User: The target is Protein SprT-like from Lactobacillales, possibly just one domain of it: MLTNQELTAKVKEISLTYFKQSFDHEAKWNQRLRTTGGRFFPKDLHLDFNPKMAELKDFEGVILHELTHYHLYRSKRGYKHRDADFKRLLSQVGGLRYAPSVIDKKIKYYYSCQNCGQLYPRQRKIDTKKYRCGKCRGKLILKTSGN

The starting design is an 80-residue minibinder: MKLIRFRGARDFDDLQDDVMDYFNRRYGLDERQQDRLLDQINAARYGIDPPLIPASLPLDPDADFSFVIYINGEYFFIRV

Backbone model:
Amino acid sequence: MLTNQELTAKVKEISLTYFKQSFDHEAKWNQRLRTTGGRFFPKDLHLDFNPKMAELKDFEGVILHELTHYHLYRSKRGYKHRDADFKRLLSQVGGLRYAPSVIDKKIKYYYSCQNCGQLYPRQRKIDTKKYRCGKCRGKLILKTSGN
Amino acid sequence: MKLIRFRGARDFDDLQDDVMDYFNRRYGLDERQQDRLLDQINAARYGIDPPLIPASLPLDPDADFSFVIYINGEYFFIRV
Repeated sequence: MLTNQELTAKVKEISLTYFKQSFDHEAKWNQRLRTTGGRFFPKDLHLDFNPKMAELKDFEGVILHELTHYHLYRSKRGYKHRDADFKRLLSQVGGLRYAPSVIDKKIKYYYSCQNCGQLYPRQRKIDTKKYRCGKCRGKLILKTSGN
Repeated sequence: MKLIRFRGARDFDDLQDDVMDYFNRRYGLDERQQDRLLDQINAARYGIDPPLIPASLPLDPDADFSFVIYINGEYFFIRV
């Protein structure tokens, strides 16, 4: 796995290739991220990336997504997802709008909401007497064990 | 029950921006809290493993919400 310094060098290379602009700050791995691919921090202009993204062929697209925030913010243009400038630049460079959803964890249990079908992949059993679906409050049922 | 509506969101990208801005402004979240909030929003976006609700939580059975988030020890119900 790349070090933070090697990750920063990779981001700098991608920035020059796709945006024709330098990336002048730091990129870091953030192991706290679970479903999030990366983050842009306007305060100090650094980028965080989820280590699980490093193993995916789509990782470059995640980097392009965060660099789109970075370059627009530095140019004092609309840099948030809702901004037309963001949507246009992201599309132009071929960045991903969404991080890949595949997380290679040891999932043992697949629960679903019996009302709305919302999926809950878990390593540990859910106490279905104590908890309900977060989208519709329906009861959770165990669909399959991961074995 | 804390229900919060985000009427200006045209899609989940807008919603992510709006929710993050709201909670950052209102609660002054630190980086770890921001990471946890963002992960919950993305879990709802992908339809995979959003936060669960305690069965004991007093909630209006007719409340209309899209998903729940858990931050600062509280449940917030998000409606788009």

What is the site like?

Expert: It is mostly loops and strands, rich in arginine and lysine. Two binder helices meet the regions around target Arg34 and His81, while a long binder loop follows target Gln118 to Leu140. All structures and binding outcomes here are computed, not measured.

User: I'll name binder residues first, then their partners on the target. Tyr46, in helix 2, hydrogen-bonds to the Ala99 backbone and rests on Ser101. Is Y46N enhancing, neutral or detrimental?

Expert: Enhancing, by prediction, so this mutant becomes the current lead. Asn46 only grazes target Thr35 and Ser101. The ring seems dispensable, but the contacts don't explain the gain.

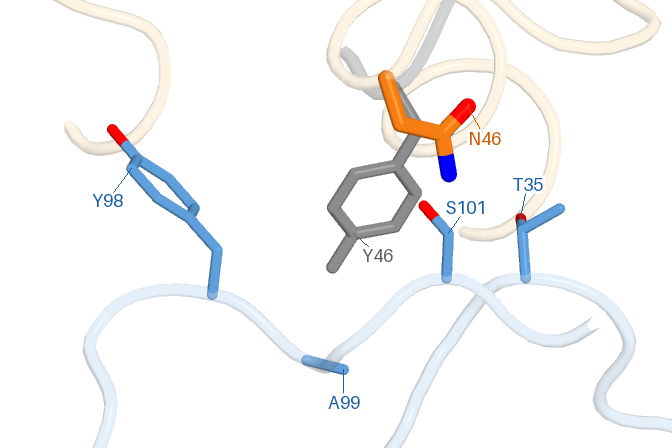
Y46N near target Thr35, Tyr98, Ala99 and Ser101, with the old side chain gray, the new one orange and target residues blue. Each close-up shows one of several predicted models, with close polar atoms joined by dashes; the text goes by what most predictions agree on, which may be fewer bonds.

User: Loop residue Ala9 has no steady partner, while Ala55, in the long loop, pairs backbones with Lys130 and packs against it and Arg132. Which way do A9S and A55L together shift affinity?

Expert: Downward, in the model. Ser9 finds no partner either. Leu55 keeps the backbone pairing and gains a bond to target Arg137, but stops packing on Lys130. The extra bulk may shift the loop, though neither mutation is tested alone.

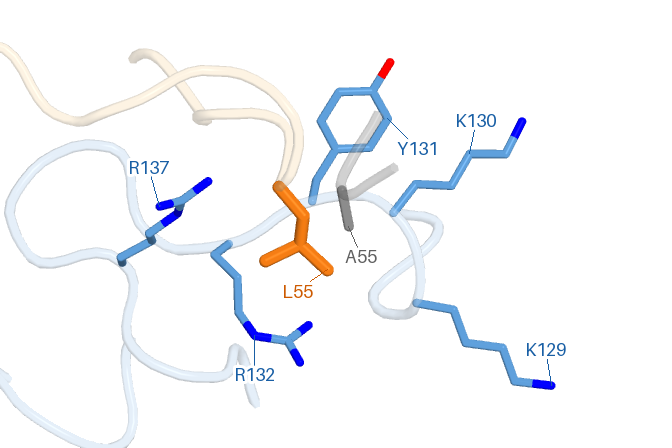
A55L beside target Lys130, Arg132 and Arg137.

User: Phe67, in strand 2, brushes Gly134 and Lys135. Is F67N expected to enhance or reduce affinity?

Expert: It is expected to reduce it. Asn67 has no steady contact, and neighboring binder Val68 loses its backbone bond to target Gly134. The ring may help hold this strand in place.

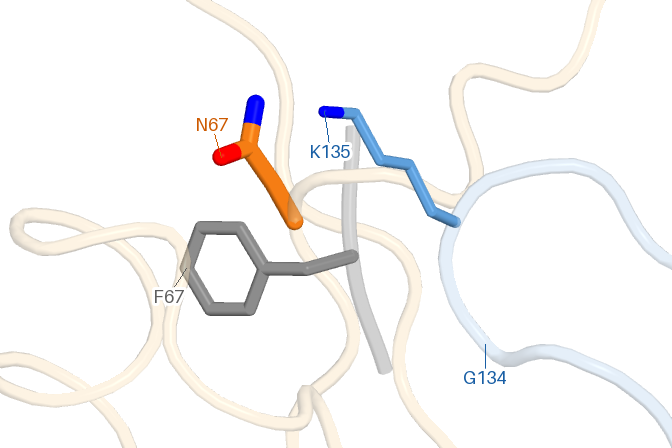
F67N near target Gly134 and Lys135.

User: Loop residue Asp49 forms salt bridges with Arg34 and Arg122 and pairs backbones with Leu119. D49N: good or bad idea?

Expert: Bad for predicted binding. Asn49 manages only a hydrogen bond to target Arg122. Since its size is similar, the missing charge between the arginines is the likely cause.

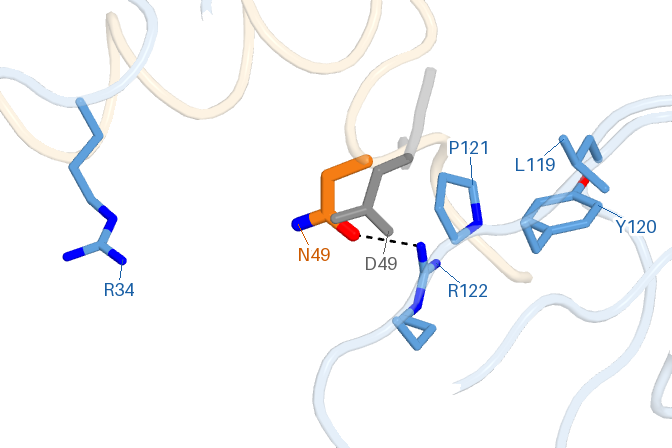
D49N among target Arg34, Leu119 and Arg122.

User: Phe12 in helix 1 skims Tyr98, and Ala43 in helix 2 skims Arg34 and Thr35. Rate F12W with A43S as positive, negative or null.

Expert: Positive, the prediction says, and both mutations join the current lead. The larger Trp12 packs against target Tyr98, while the Ser43 hydroxyl bonds to Arg34 and Thr35. Either or both could account for the gain.

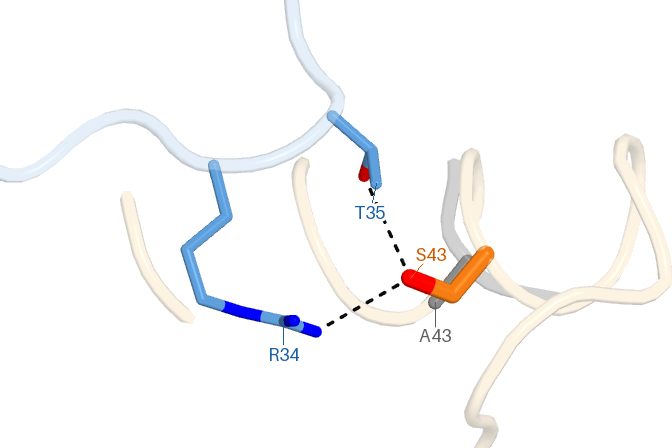
A43S beside target Arg34 and Thr35.

User: Asp13 in helix 1 touches His81 and Tyr98 and pairs with Lys87 and Arg97. Asp35 in helix 2 pairs with Arg32 and Arg39, bonds to Asn30 and touches Leu33. How would you classify D13L with D35Q?

Expert: Detrimental, as modelled. Both new side chains still touch the target, and Gln35 keeps the Asn30 bond, but neither can form salt bridges. Lost charge probably matters, though the two effects can't be separated.

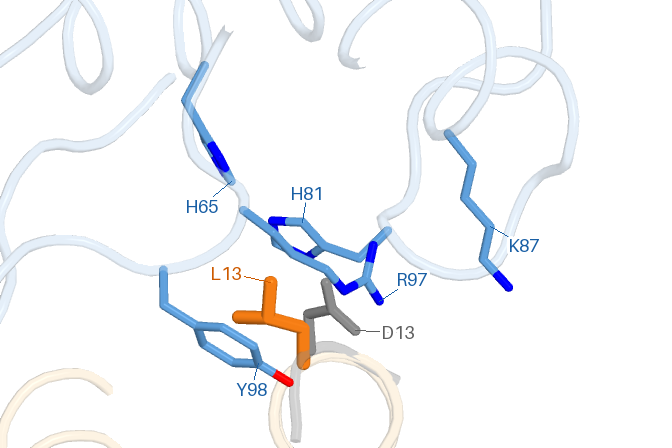
D13L among target His81, Lys87, Arg97 and Tyr98.

User: Gln34, in helix 2, hydrogen-bonds to Arg39. Which direction does Q34A take affinity?

Expert: Neither; predicted affinity is about the same, so the current lead stays. Ala34 hardly reaches target Arg39, suggesting that the bond adds little.

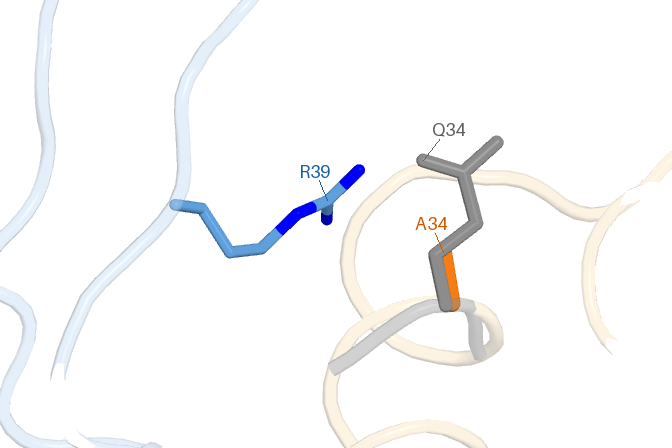
Q34A beside target Arg39.

User: Loop residue Ile48 lies against Pro121. Should I expect I48H to enhance or reduce binding?

Expert: It is expected to do neither, and isn't kept. His48 lightly touches target Thr35, Ser101, Gln118 and Pro121. Close hydrophobic packing seems optional here.

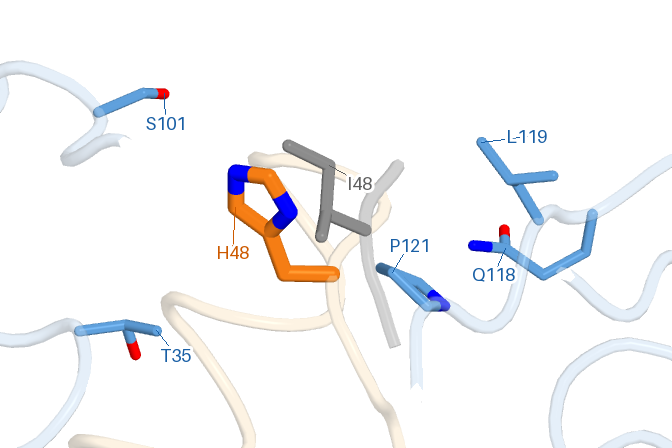
I48H near target Thr35, Ser101, Gln118 and Pro121.

User: Asp17 in helix 1 bonds to His81 and to the backbone of His81 and Arg82. Leu38 in helix 2 rests on Thr36 and Arg39. Is D17E with L38F a good idea?

Expert: A bad one, with a large predicted drop. Glu17 trades those bonds for a salt bridge to target Lys80, while Phe38 keeps the leucine's partners. The longer acid may fit poorly, but the bulkier ring could also be responsible.

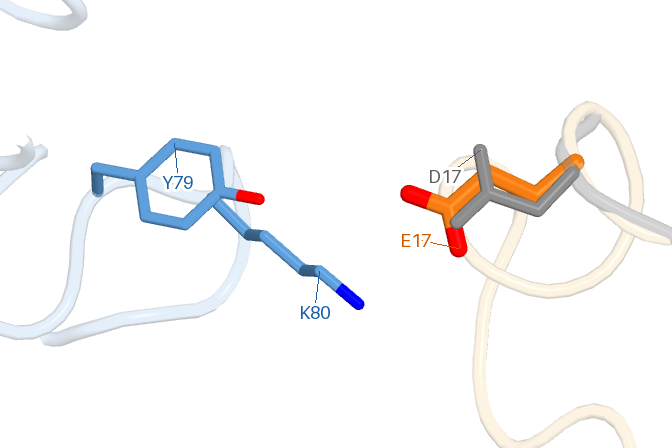
D17E near target Tyr79 and Lys80, with the old binder laid onto the new pose.

User: In helix 2, Asp39 bonds to the backbone from Arg34 to Thr36, and Asn42 touches Thr35 and bonds to Thr36. How do you rate D39M with N42M?

Expert: Strongly negative, by prediction. Met39 packs against target Leu33, Arg34 and Thr36, and Met42 just brushes Thr35. Methionine can't replace that hydrogen-bond network, which likely explains the pair's cost.

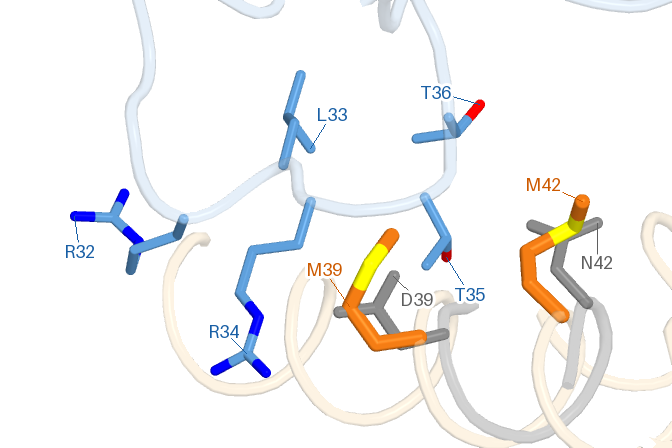
D39M and N42M along target Arg32 to Thr36.

User: Back to Asp49, which pairs with Arg34 and Arg122. Is D49G enhancing, neutral or detrimental?

Expert: Detrimental, in the model. Gly49 only skims target Gln118. As with asparagine, the salt bridges vanish, again pointing to a need for charge.

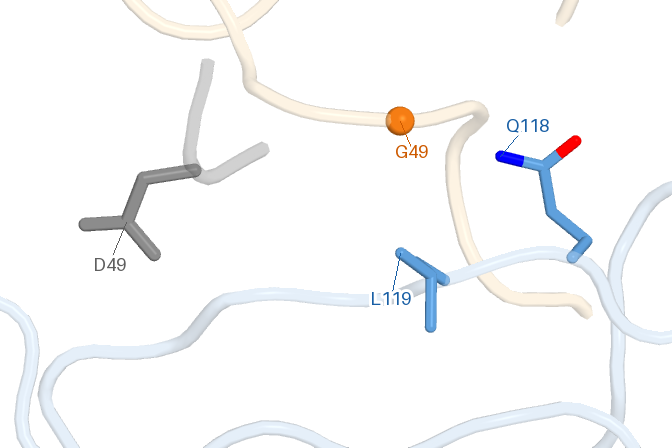
D49G near target Gln118 and Leu119, with the old binder laid onto the new pose.

User: Asp35 sits between Arg32 and Arg39. Which way does D35Y alone move affinity?

Expert: Sharply downward, as computed. Tyr35 packs against target Leu33, Arg39 and Phe41 and bonds to Asp48, but these contacts apparently can't make up for the salt bridges.

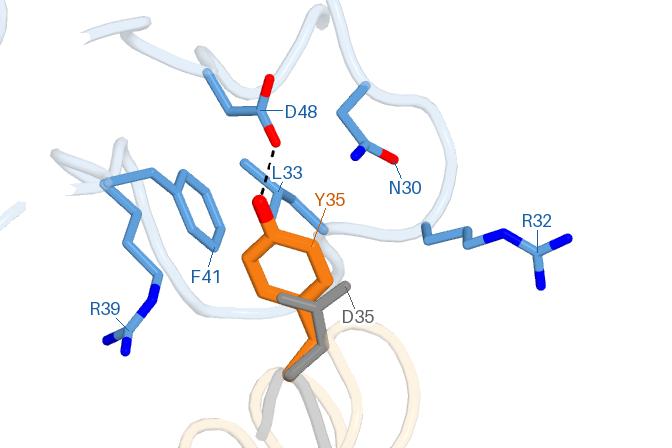
D35Y among target Arg32, Leu33, Arg39, Phe41 and Asp48.

User: Loop residue Asp11 pairs with Lys87 and Arg97. What is expected if D11Y accompanies D35Y?

Expert: Much weaker binding than the current lead is expected. Tyr11 merely rests on target Arg97, and Tyr35 sits much as before. D35Y alone causes a large loss, so this says little about position 11.

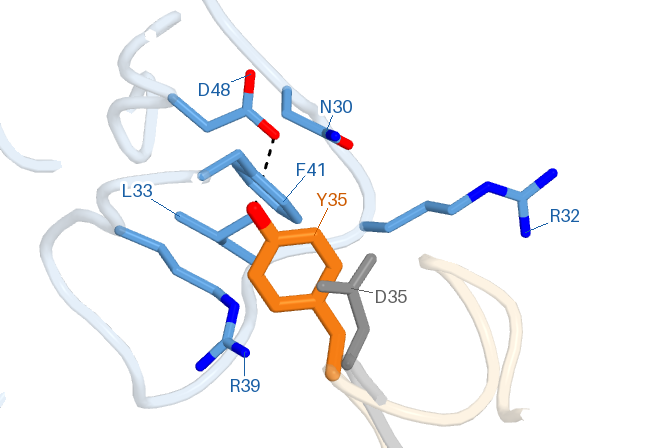
D35Y in the double mutant, among target Arg32, Leu33, Arg39, Phe41 and Asp48.

User: Val68, in strand 2, packs against Gly134. Good or bad idea, V68L?

Expert: Bad; modelled binding falls. Leu68 meets target Tyr131 instead. Valine's branching suits strands, and the longer leucine may shift how this edge docks.

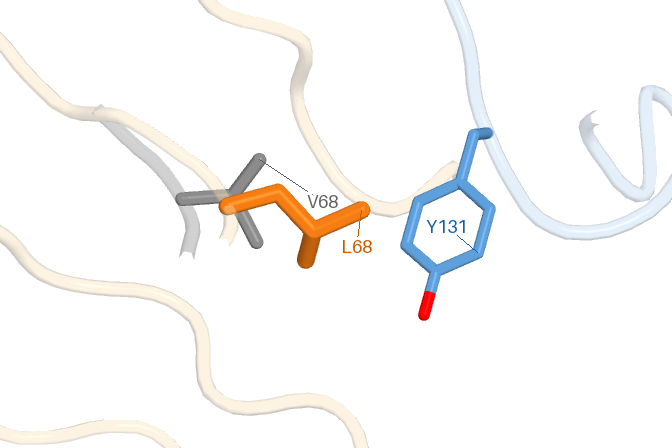
V68L near target Tyr131, with the old binder laid onto the new pose.

User: Rate D35T, which also replaces the aspartate between Arg32 and Arg39.

Expert: Strongly negative, the model suggests. Thr35 retains only the contact with target Leu33. A small neutral residue fares poorly too, so charge looks more important than bulk.

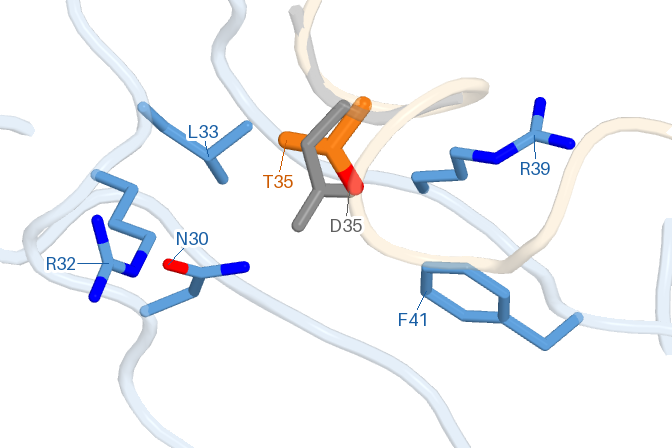
D35T among target Asn30, Arg32, Leu33 and Arg39.

User: Loop residue Pro51 grazes Tyr120 and Gly134. How would you classify P51L?

Expert: Enhancing, by prediction, and it joins the current lead. Leu51 grazes the same residues, so its contacts don't explain the gain. Removing proline may let the loop settle differently.

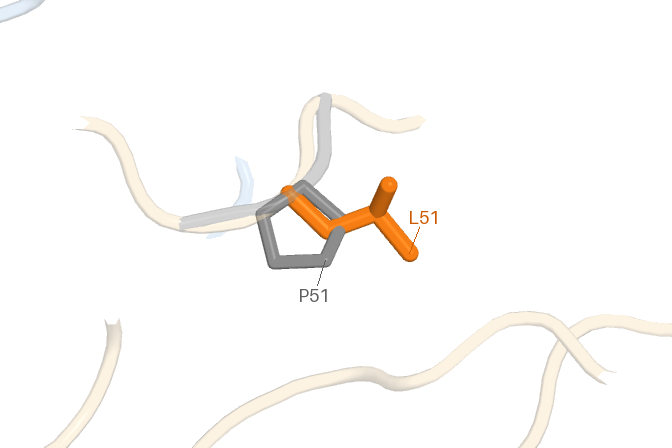
P51L, with no target residue close enough to be drawn.

User: Which design is best overall?

Expert: The mutant carrying F12W, A43S, Y46N and P51L, predicted to bind far better than the start, with a confidently modelled interface: MKLIRFRGARDWDDLQDDVMDYFNRRYGLDERQQDRLLDQINSARNGIDPLLIPASLPLDPDADFSFVIYINGEYFFIRV

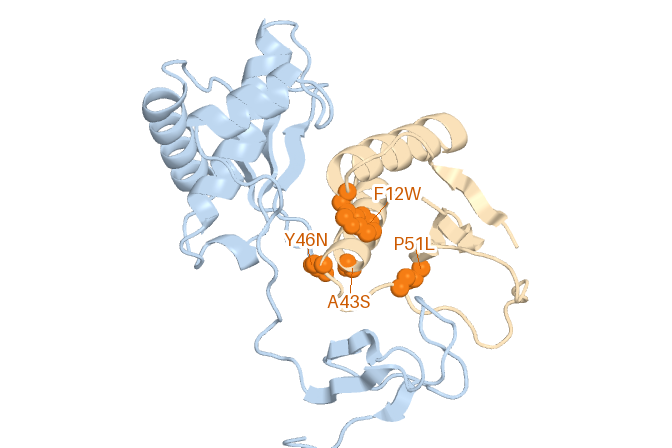
The final complex, with the target pale blue, the binder pale orange and changed side chains as orange spheres.

User: What does this target want from a binder?

Expert: The predictions favor acids facing its arginines, most clearly binder Asp35 at target Arg32 and Arg39, and binder Asp49 at target Arg34 and Arg122. Paired mutations suggest, less firmly, keeping the binder's short polar Asp17, Asp39 and Asn42 for hydrogen bonds to the target's His81 and Thr36 loops, and Asp13 for target Arg97.

They also favor binder Trp12 and Ser43 as a pair, asparagine over tyrosine at 46, leucine over proline at 51, and keeping Phe67 and Val68. Positions 34 and 48 tolerate the changes tried. Above all, they argue against trading salt bridges or hydrogen-bond networks for neutral packing.